Scientist: The target is a transcription regulator protein from Pseudomonadota, or possibly one domain of it: MARSTKEEALETRSRILDAAEQVFHERGVSQTSLADVAKAAEVTRGAIYWHFKNKSDLFDAMCERVRLPMEAVLEENASPQVEDPLGQFLRSGVYVLTMAATDERCRRVFDIIFNKCEFADAHDPILIRQRECHVDGMLRLEQILGNAVARGQLPATLDIRLACLMTHATFSGLLTDWFFSPDSFDLVSEGERVLAASMHALKTAPSLQRR

The starting design is a 74-residue minibinder: MTPREKKIKEELEKEVEAKYLKHGNYYRDKYRKVLEAGDPNADEIYKELKRQFTIAVDIEYAKYEKRLARRIAE

Predicted complex (target, then binder):
Amino acid sequence: MARSTKEEALETRSRILDAAEQVFHERGVSQTSLADVAKAAEVTRGAIYWHFKNKSDLFDAMCERVRLPMEAVLEENASPQVEDPLGQFLRSGVYVLTMAATDERCRRVFDIIFNKCEFADAHDPILIRQRECHVDGMLRLEQILGNAVARGQLPATLDIRLACLMTHATFSGLLTDWFFSPDSFDLVSEGERVLAASMHALKTAPSLQRR
Amino acid sequence: MTPREKKIKEELEKEVEAKYLKHGNYYRDKYRKVLEAGDPNADEIYKELKRQFTIAVDIEYAKYEKRLARRIAE
Repeated sequence: MARSTKEEALETRSRILDAAEQVFHERGVSQTSLADVAKAAEVTRGAIYWHFKNKSDLFDAMCERVRLPMEAVLEENASPQVEDPLGQFLRSGVYVLTMAATDERCRRVFDIIFNKCEFADAHDPILIRQRECHVDGMLRLEQILGNAVARGQLPATLDIRLACLMTHATFSGLLTDWFFSPDSFDLVSEGERVLAASMHALKTAPSLQRR
Repeated sequence: MTPREKKIKEELEKEVEAKYLKHGNYYRDKYRKVLEAGDPNADEIYKELKRQFTIAVDIEYAKYEKRLARRIAE
């Protein structure tokens, strides 16, 4: 049977994203043009610009292939129906660390984000989009920790905004340190211990409670 | 490539990308209207609009290459 126009477009789009991962990883984001990606993907310039408005759009789509599965897990964790919000969040955090360390695409995309992006311009569309993703992620985390308070897993006096800040800083720091020096520690096993320690601090540390 | 030539290339690339975006917005908007109308020929129209867009991009690229060569030679 002949493939549909939609199937052909999705396959072409996927090939372009695979090529972008390769070229961004090899040359860095600032030094890569959409023409470079088109050449690596063996497609015309028209095919690139049909699927992507510009380099920022292509970069965001590359990140989405890794980010969307992780966001779906976090969205599930934010549901009020979750009986063990903290436990489920810890398991999801370990899943993300595992994917970052072991999944070839996830590792490559994170390596690009942490080590291959150099932007001098604060108005760069890639940086603006990254800030938007950060805000959305913090709101989702606030829901998860709020659910944990509602279920009695965390103190009712917990400063939830501060707890979110600490939790995000801990998780982000593990990834940043690991991608800076991958052989310096075991991201999965030692990262799990660090995340578990931070969850314990949310339960017990007086400095994280409203006064 | 020299710093001067790199700067010229960057300037001209920004200009041609703006033209690609303009063409892209035009054709994406046309296709959006086709979908909203529920046109039974939407797949054929998609293919034709993509073809027309590709031609427009190729024309702008050819203009860019000529301008780049001239600017570098100056």

What does the site look like?

Colleague: It is mostly helical. The target offers the aromatic Tyr49 and Trp50, the small Gly46 and Ala47, and the positively charged Arg45 and Lys53, the latter in a loop with Asn54. Thr5, Leu34 and Ala35 join from earlier in its chain. All structures and binding outcomes here are computed predictions, not measurements.

Scientist: What happens on changing leucine 49 to asparagine, in the binder's second helix?

Colleague: The starting design cannot be placed reliably on the target, so the leucine's contacts are unknown. Predicted binding stays about the same, and the start remains the baseline. Asn49 only grazes the target's Trp50, probably too little to anchor the binder.

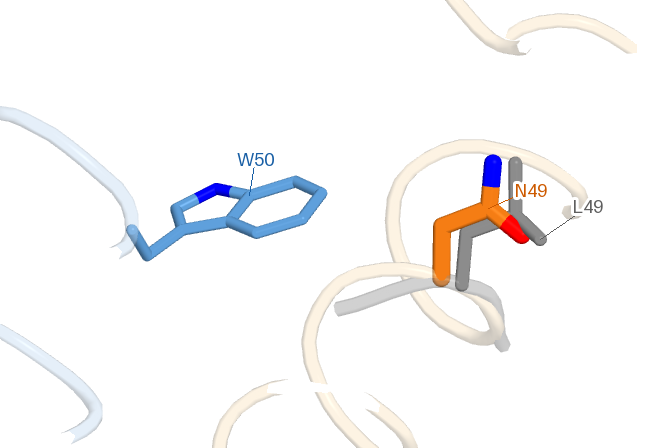
Leucine 49 to asparagine beside target Trp50, with the old side chain gray, the new one orange and the target blue. Dashes in these pictures mark polar contacts in a single prediction; some don't hold up in repeat predictions, and the text doesn't count them.

Scientist: And phenylalanine 53 to leucine, on the same helix?

Colleague: Again there are no trustworthy contacts for the old residue. This design is a predicted gain and becomes the baseline. Leu53 rests against the target's Trp50. Leucine is still hydrophobic but smaller, so it may fit beside the indole where a rigid phenyl ring cannot.

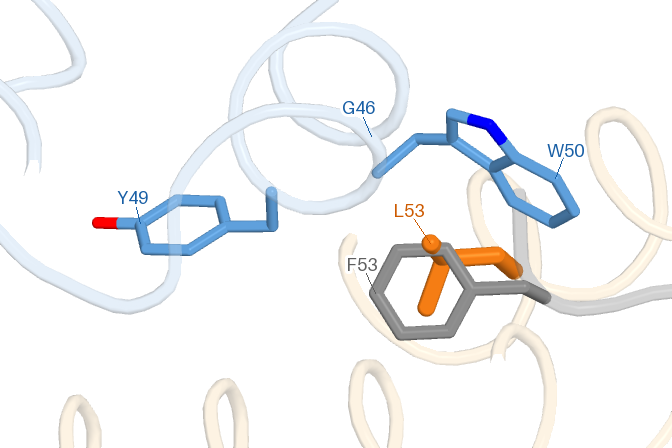
Phenylalanine 53 to leucine, with target Gly46, Tyr49 and Trp50.

Scientist: In the binder's first helix, what about tyrosine 20 to asparagine?

Colleague: Tyr20 lies against the target's Tyr49. The modelled interaction gets stronger, and the edit is carried forward. Asn20 still touches that ring, while new contacts appear along the binder's second helix: Val57 packs against target Tyr49, Tyr61 hydrogen-bonds to it, and Asp58 forms a salt bridge with target Arg45. Removing a bulky side chain plausibly lets that helix settle onto the site.

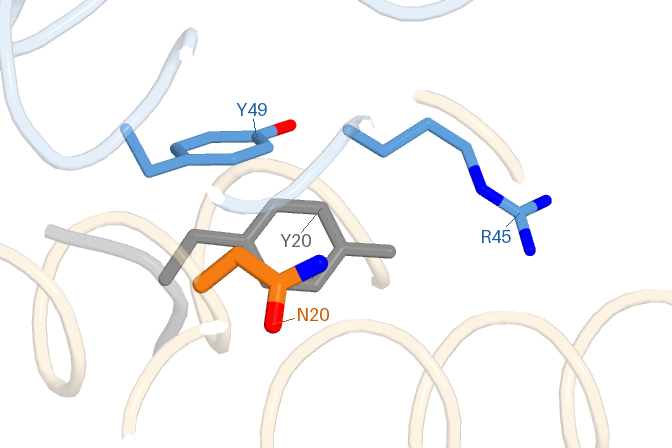
Tyrosine 20 to asparagine, with target Arg45 and Tyr49.

Scientist: How does lysine 50 to leucine fare?

Colleague: Lys50, on the binder's second helix, touches the target's Ala47 and Trp50. The prediction is essentially unchanged, so lysine stays. Leu50 keeps the tryptophan contact but not the alanine one. The hydrocarbon stretch of lysine may already supply what the ring needs.

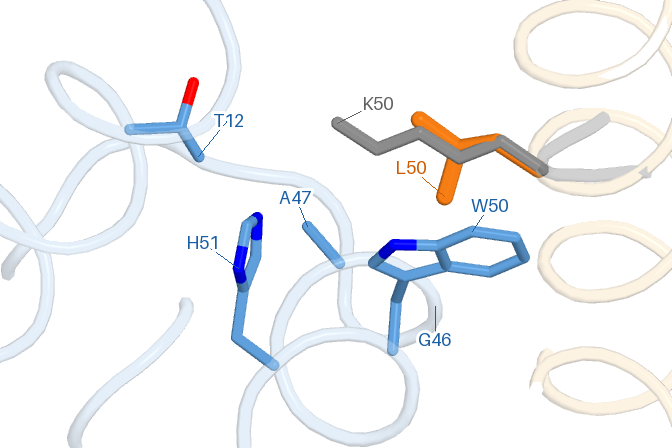
Lysine 50 to leucine, with target Gly46, Ala47, Trp50 and His51.

Scientist: What about leucine 21 to tyrosine, in the first helix?

Colleague: The binder's Leu21 leans on Lys53 in the target's loop. There is no clear predicted gain or loss, and the baseline holds. Tyr21 meets the same lysine, so the larger ring seems to find nothing extra to do.

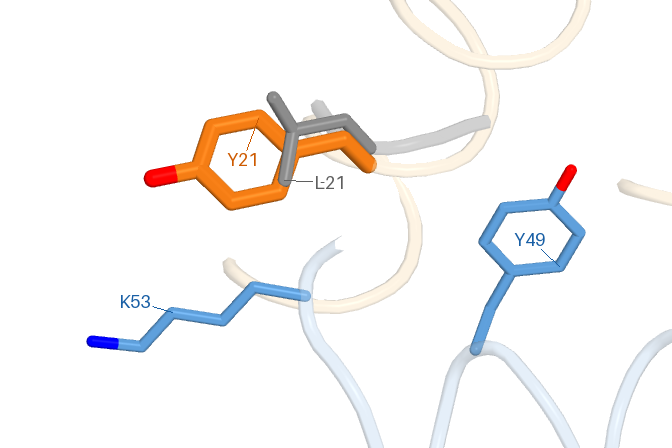
Leucine 21 to tyrosine, near target Tyr49 and Lys53.

Scientist: And leucine 21 to glutamate?

Colleague: The starting point is the same leucine against target Lys53. This design is expected to be a much stronger binder, and it becomes the baseline. Glu21 packs against the target's Lys53 and Asn54 and hydrogen-bonds to the asparagine, although a salt bridge between binder Glu65 and target Arg45 disappears. The likely advantage is a carboxylate that reaches a polar partner neither leucine nor tyrosine engages. Its negative charge may also suit the nearby lysine, though no salt bridge appears there.

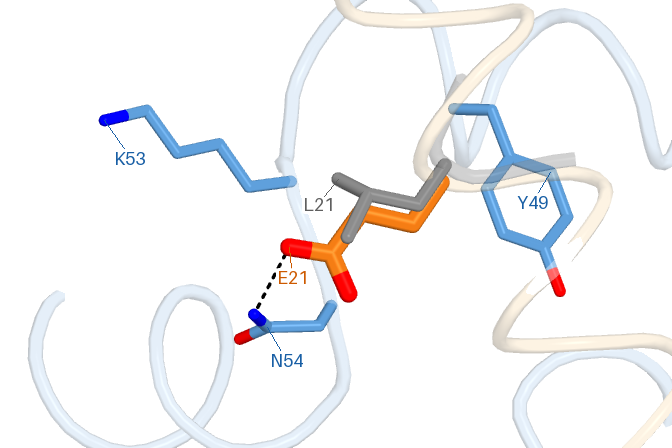
Leucine 21 to glutamate, with target Tyr49, Lys53 and Asn54.

Scientist: What does lysine 50 to valine do?

Colleague: In this baseline, the binder's Lys50 touches only target Trp50. The modelled interaction is about as strong as before, and the edit is dropped. Val50 keeps that contact, and binder Tyr46 gains a hydrogen bond to the same tryptophan. The contacts don't explain why that bond brings no benefit.

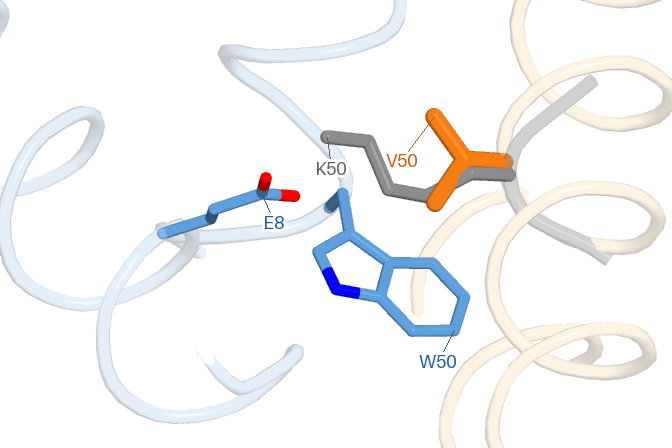
Lysine 50 to valine, with target Glu8 and Trp50.

Scientist: How about tyrosine 31 to leucine?

Colleague: Tyr31 reaches from the binder's first helix to the target's Trp50. Predicted binding holds level, so tyrosine remains. Leu31 also lies against the tryptophan, suggesting that this contact needs no aromatic ring. Elsewhere, binder Asp43 and Tyr46 pick up target Met1, and Asp43 hydrogen-bonds to the backbone of target Ala2. Chain ends are often mobile, which may be why these additions count for little.

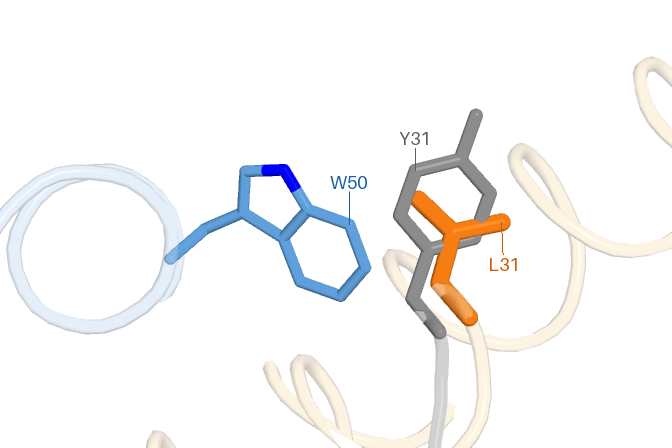
Tyrosine 31 to leucine, beside target Trp50.

Scientist: And lysine 50 to leucine, now with Glu21 in the binder?

Colleague: The lysine being replaced rests on target Trp50. Once more the prediction hardly moves, and the baseline stands. Leu50 keeps the contact, and binder Tyr46 hydrogen-bonds to the tryptophan, as it does in the valine design. Lysine, valine and leucine apparently all offer enough nonpolar surface here.

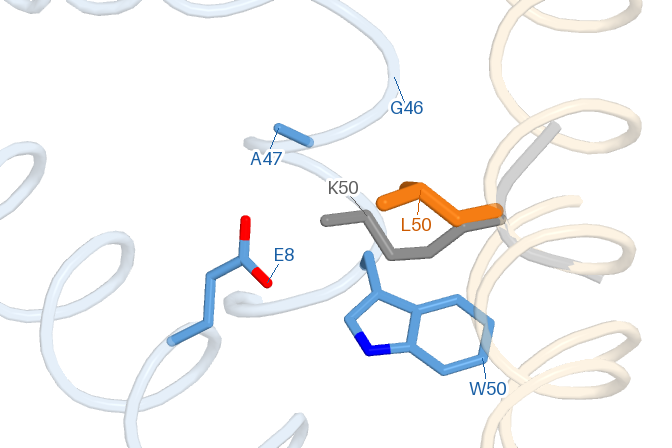
Lysine 50 to leucine, with target Glu8, Gly46, Ala47 and Trp50.

Scientist: What comes of arginine 28 to glutamate, in the first helix?

Colleague: The binder's Arg28 hydrogen-bonds to the backbone of target Tyr49 and lies against target Trp50 and Lys53. The result is a predicted loss, so arginine is kept. Glu28 forms a salt bridge with that lysine but gives up the backbone bond and the tryptophan contact. Glutamate is shorter and cannot donate a hydrogen bond to a backbone carbonyl, and the new charge pair probably fails to repay what is lost.

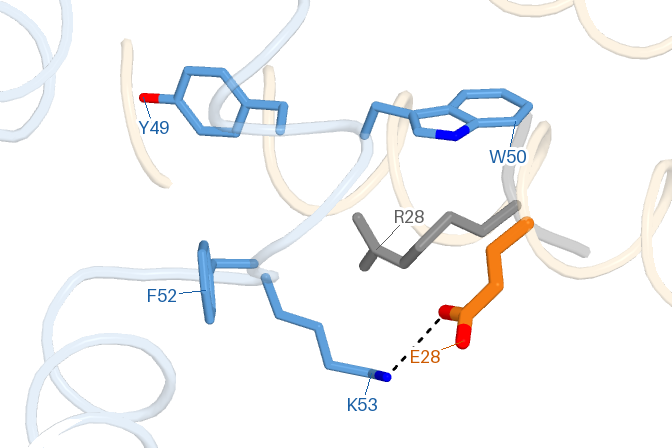
Arginine 28 to glutamate, with target Tyr49, Trp50, Phe52 and Lys53.

Scientist: What about aspartate 43 to asparagine?

Colleague: Asp43, early in the binder's second helix, hydrogen-bonds to the target's Thr5. The design is expected to bind about equally well and is not adopted. Asn43 bonds to the same threonine, so the contact seems to need no charge.

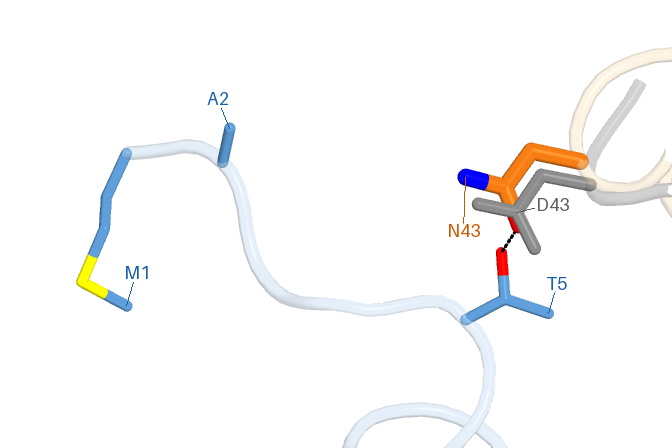
Aspartate 43 to asparagine, with target Met1, Ala2 and Thr5.

Scientist: And tyrosine 46 to phenylalanine, a turn along that helix?

Colleague: The binder's Tyr46 sits against target Thr5 and Trp50. The edit is neutral in the prediction, leaving the baseline alone. Phe46 preserves both contacts, which suggests that the ring does the work and the hydroxyl is dispensable.

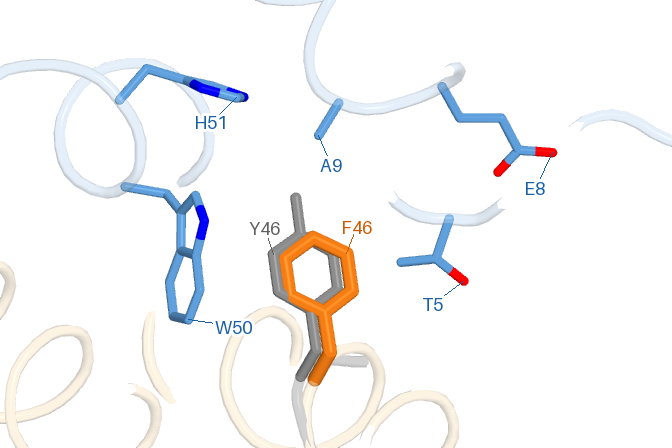
Tyrosine 46 to phenylalanine, with target Thr5, Ala9, Trp50 and His51.

Scientist: How does valine 57 to isoleucine compare?

Colleague: Val57, on the binder's second helix, covers the target's Arg45, Gly46 and Tyr49. Modelled binding is much the same, and valine stays. Ile57 touches the same residues, and the salt bridge from binder Glu65 to target Arg45 returns. There appears to be room for an extra carbon, but no reward for it.

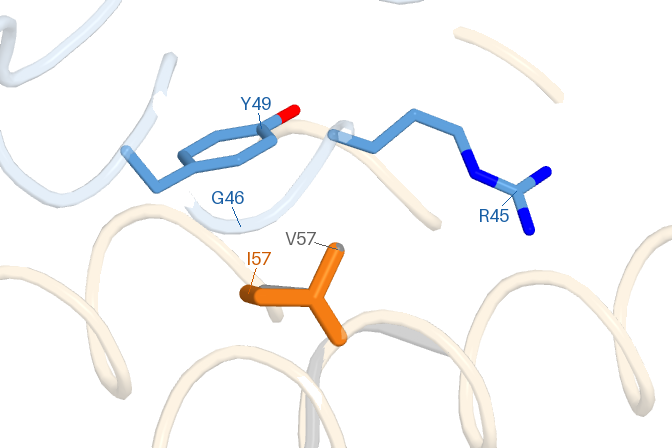
Valine 57 to isoleucine, with target Arg45, Gly46 and Tyr49.

Scientist: What happens with asparagine 20 to alanine?

Colleague: The binder's Asn20 touches target Tyr49. No real change in strength is predicted, so asparagine is retained. Ala20 still meets the tyrosine. Binder Leu53 gains a contact with target Gly46 and binder Glu65 pairs with target Arg45, while binder Tyr61 loses touch with target Ala35. Since alanine does as well as asparagine, the earlier gain here probably comes from shedding tyrosine's bulk, with little owed to the amide.

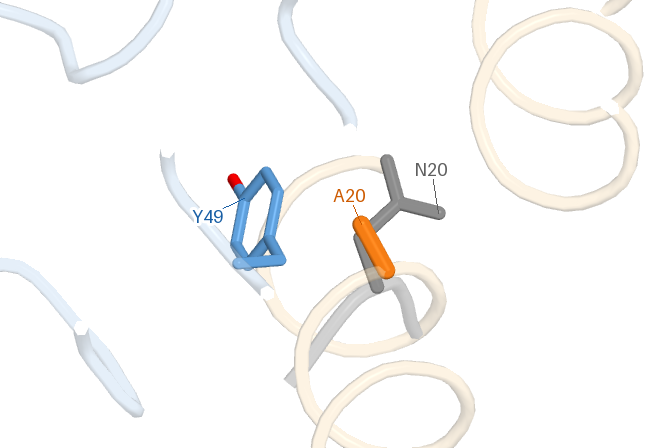
Asparagine 20 to alanine, beside target Tyr49.

Scientist: And glutamate 17 to isoleucine?

Colleague: Glu17, in the binder's first helix, packs against the target's Leu34 and hydrogen-bonds to its backbone. This design is expected to be a weaker binder and is set aside. Ile17 loses both interactions and only brushes target Tyr49. Its side chain is shorter and cannot accept a hydrogen bond, which likely leaves this edge of the site unsecured.

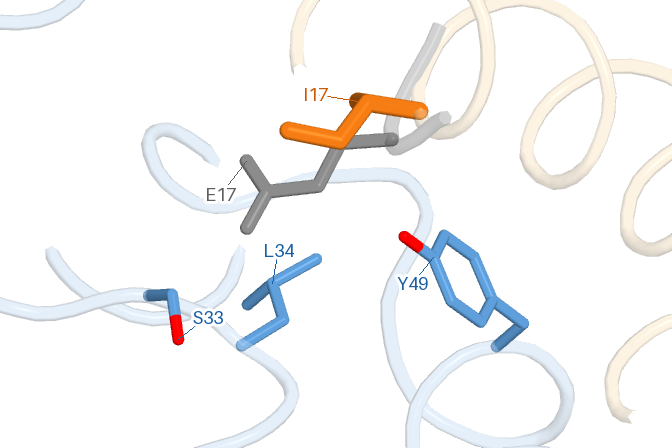
Glutamate 17 to isoleucine, with target Ser33, Leu34 and Tyr49.

Scientist: What about arginine 67 to lysine?

Colleague: Arg67 lies far along the binder's second helix and makes no consistent contact with the target. The modelled interaction is effectively unaltered, as is the baseline. Lys67 finds no lasting partner either, so this looks like an exchange of like charges outside the interface.

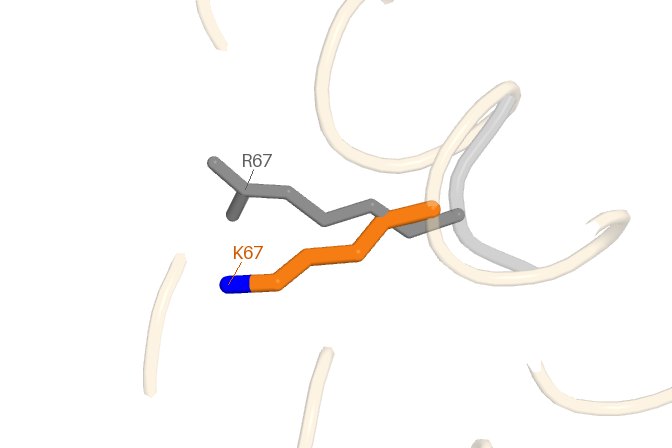
Arginine 67 to lysine, with no target residue near enough to draw.

Scientist: And isoleucine 72 to leucine?

Colleague: Ile72, near the end of the same binder helix, has no regular partner on the target. Predicted binding is similar, and the edit is not kept. Leu72 also stays clear, so the change in branching presumably has nothing to act on.

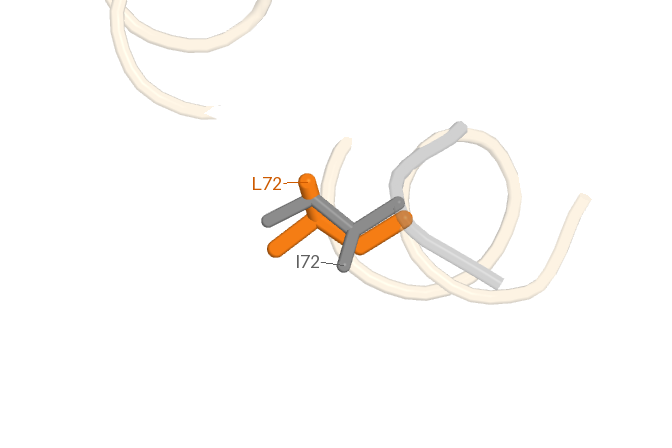
Isoleucine 72 to leucine, with no target residue within drawing distance.

Scientist: Which design is best overall?

Colleague: The one combining phenylalanine 53 to leucine, tyrosine 20 to asparagine and leucine 21 to glutamate. It is expected to be a far stronger binder than the start, and its interface is predicted with confidence. Its sequence is: MTPREKKIKEELEKEVEAKNEKHGNYYRDKYRKVLEAGDPNADEIYKELKRQLTIAVDIEYAKYEKRLARRIAE

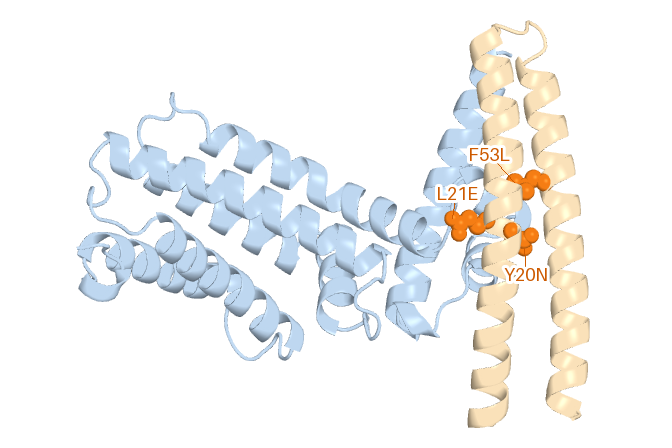
The whole final complex, with the target pale blue, the binder pale orange and side chains that differ from the start as orange spheres.

Scientist: So what does this target want from a binder?

Colleague: The predictions favor close packing around the target's Tyr49 and Trp50. The binder's Tyr27, Arg28, Tyr31, Tyr46, Leu49, Lys50 and Leu53 surround the tryptophan, while its Asn20, Leu53, Val57 and Tyr61 meet the tyrosine. Size seems to matter: binder position 53 prefers leucine to phenylalanine, and position 20 prefers a small residue to tyrosine. Positions 31, 46, 50 and 57 tolerate the nonpolar alternatives tried.

Around that core, the predictions favor well-placed polar groups: binder Glu17 bonding to the backbone of target Leu34, binder Arg28 to the backbone of target Tyr49, and binder Glu21 to target Asn54. Binder Asp58 also pairs with target Arg45, though no edit tests it. The models argue against crowding the core with large rings at binder positions 20 and 53, and against trading a backbone hydrogen bond for a hydrophobic side chain or a new salt bridge.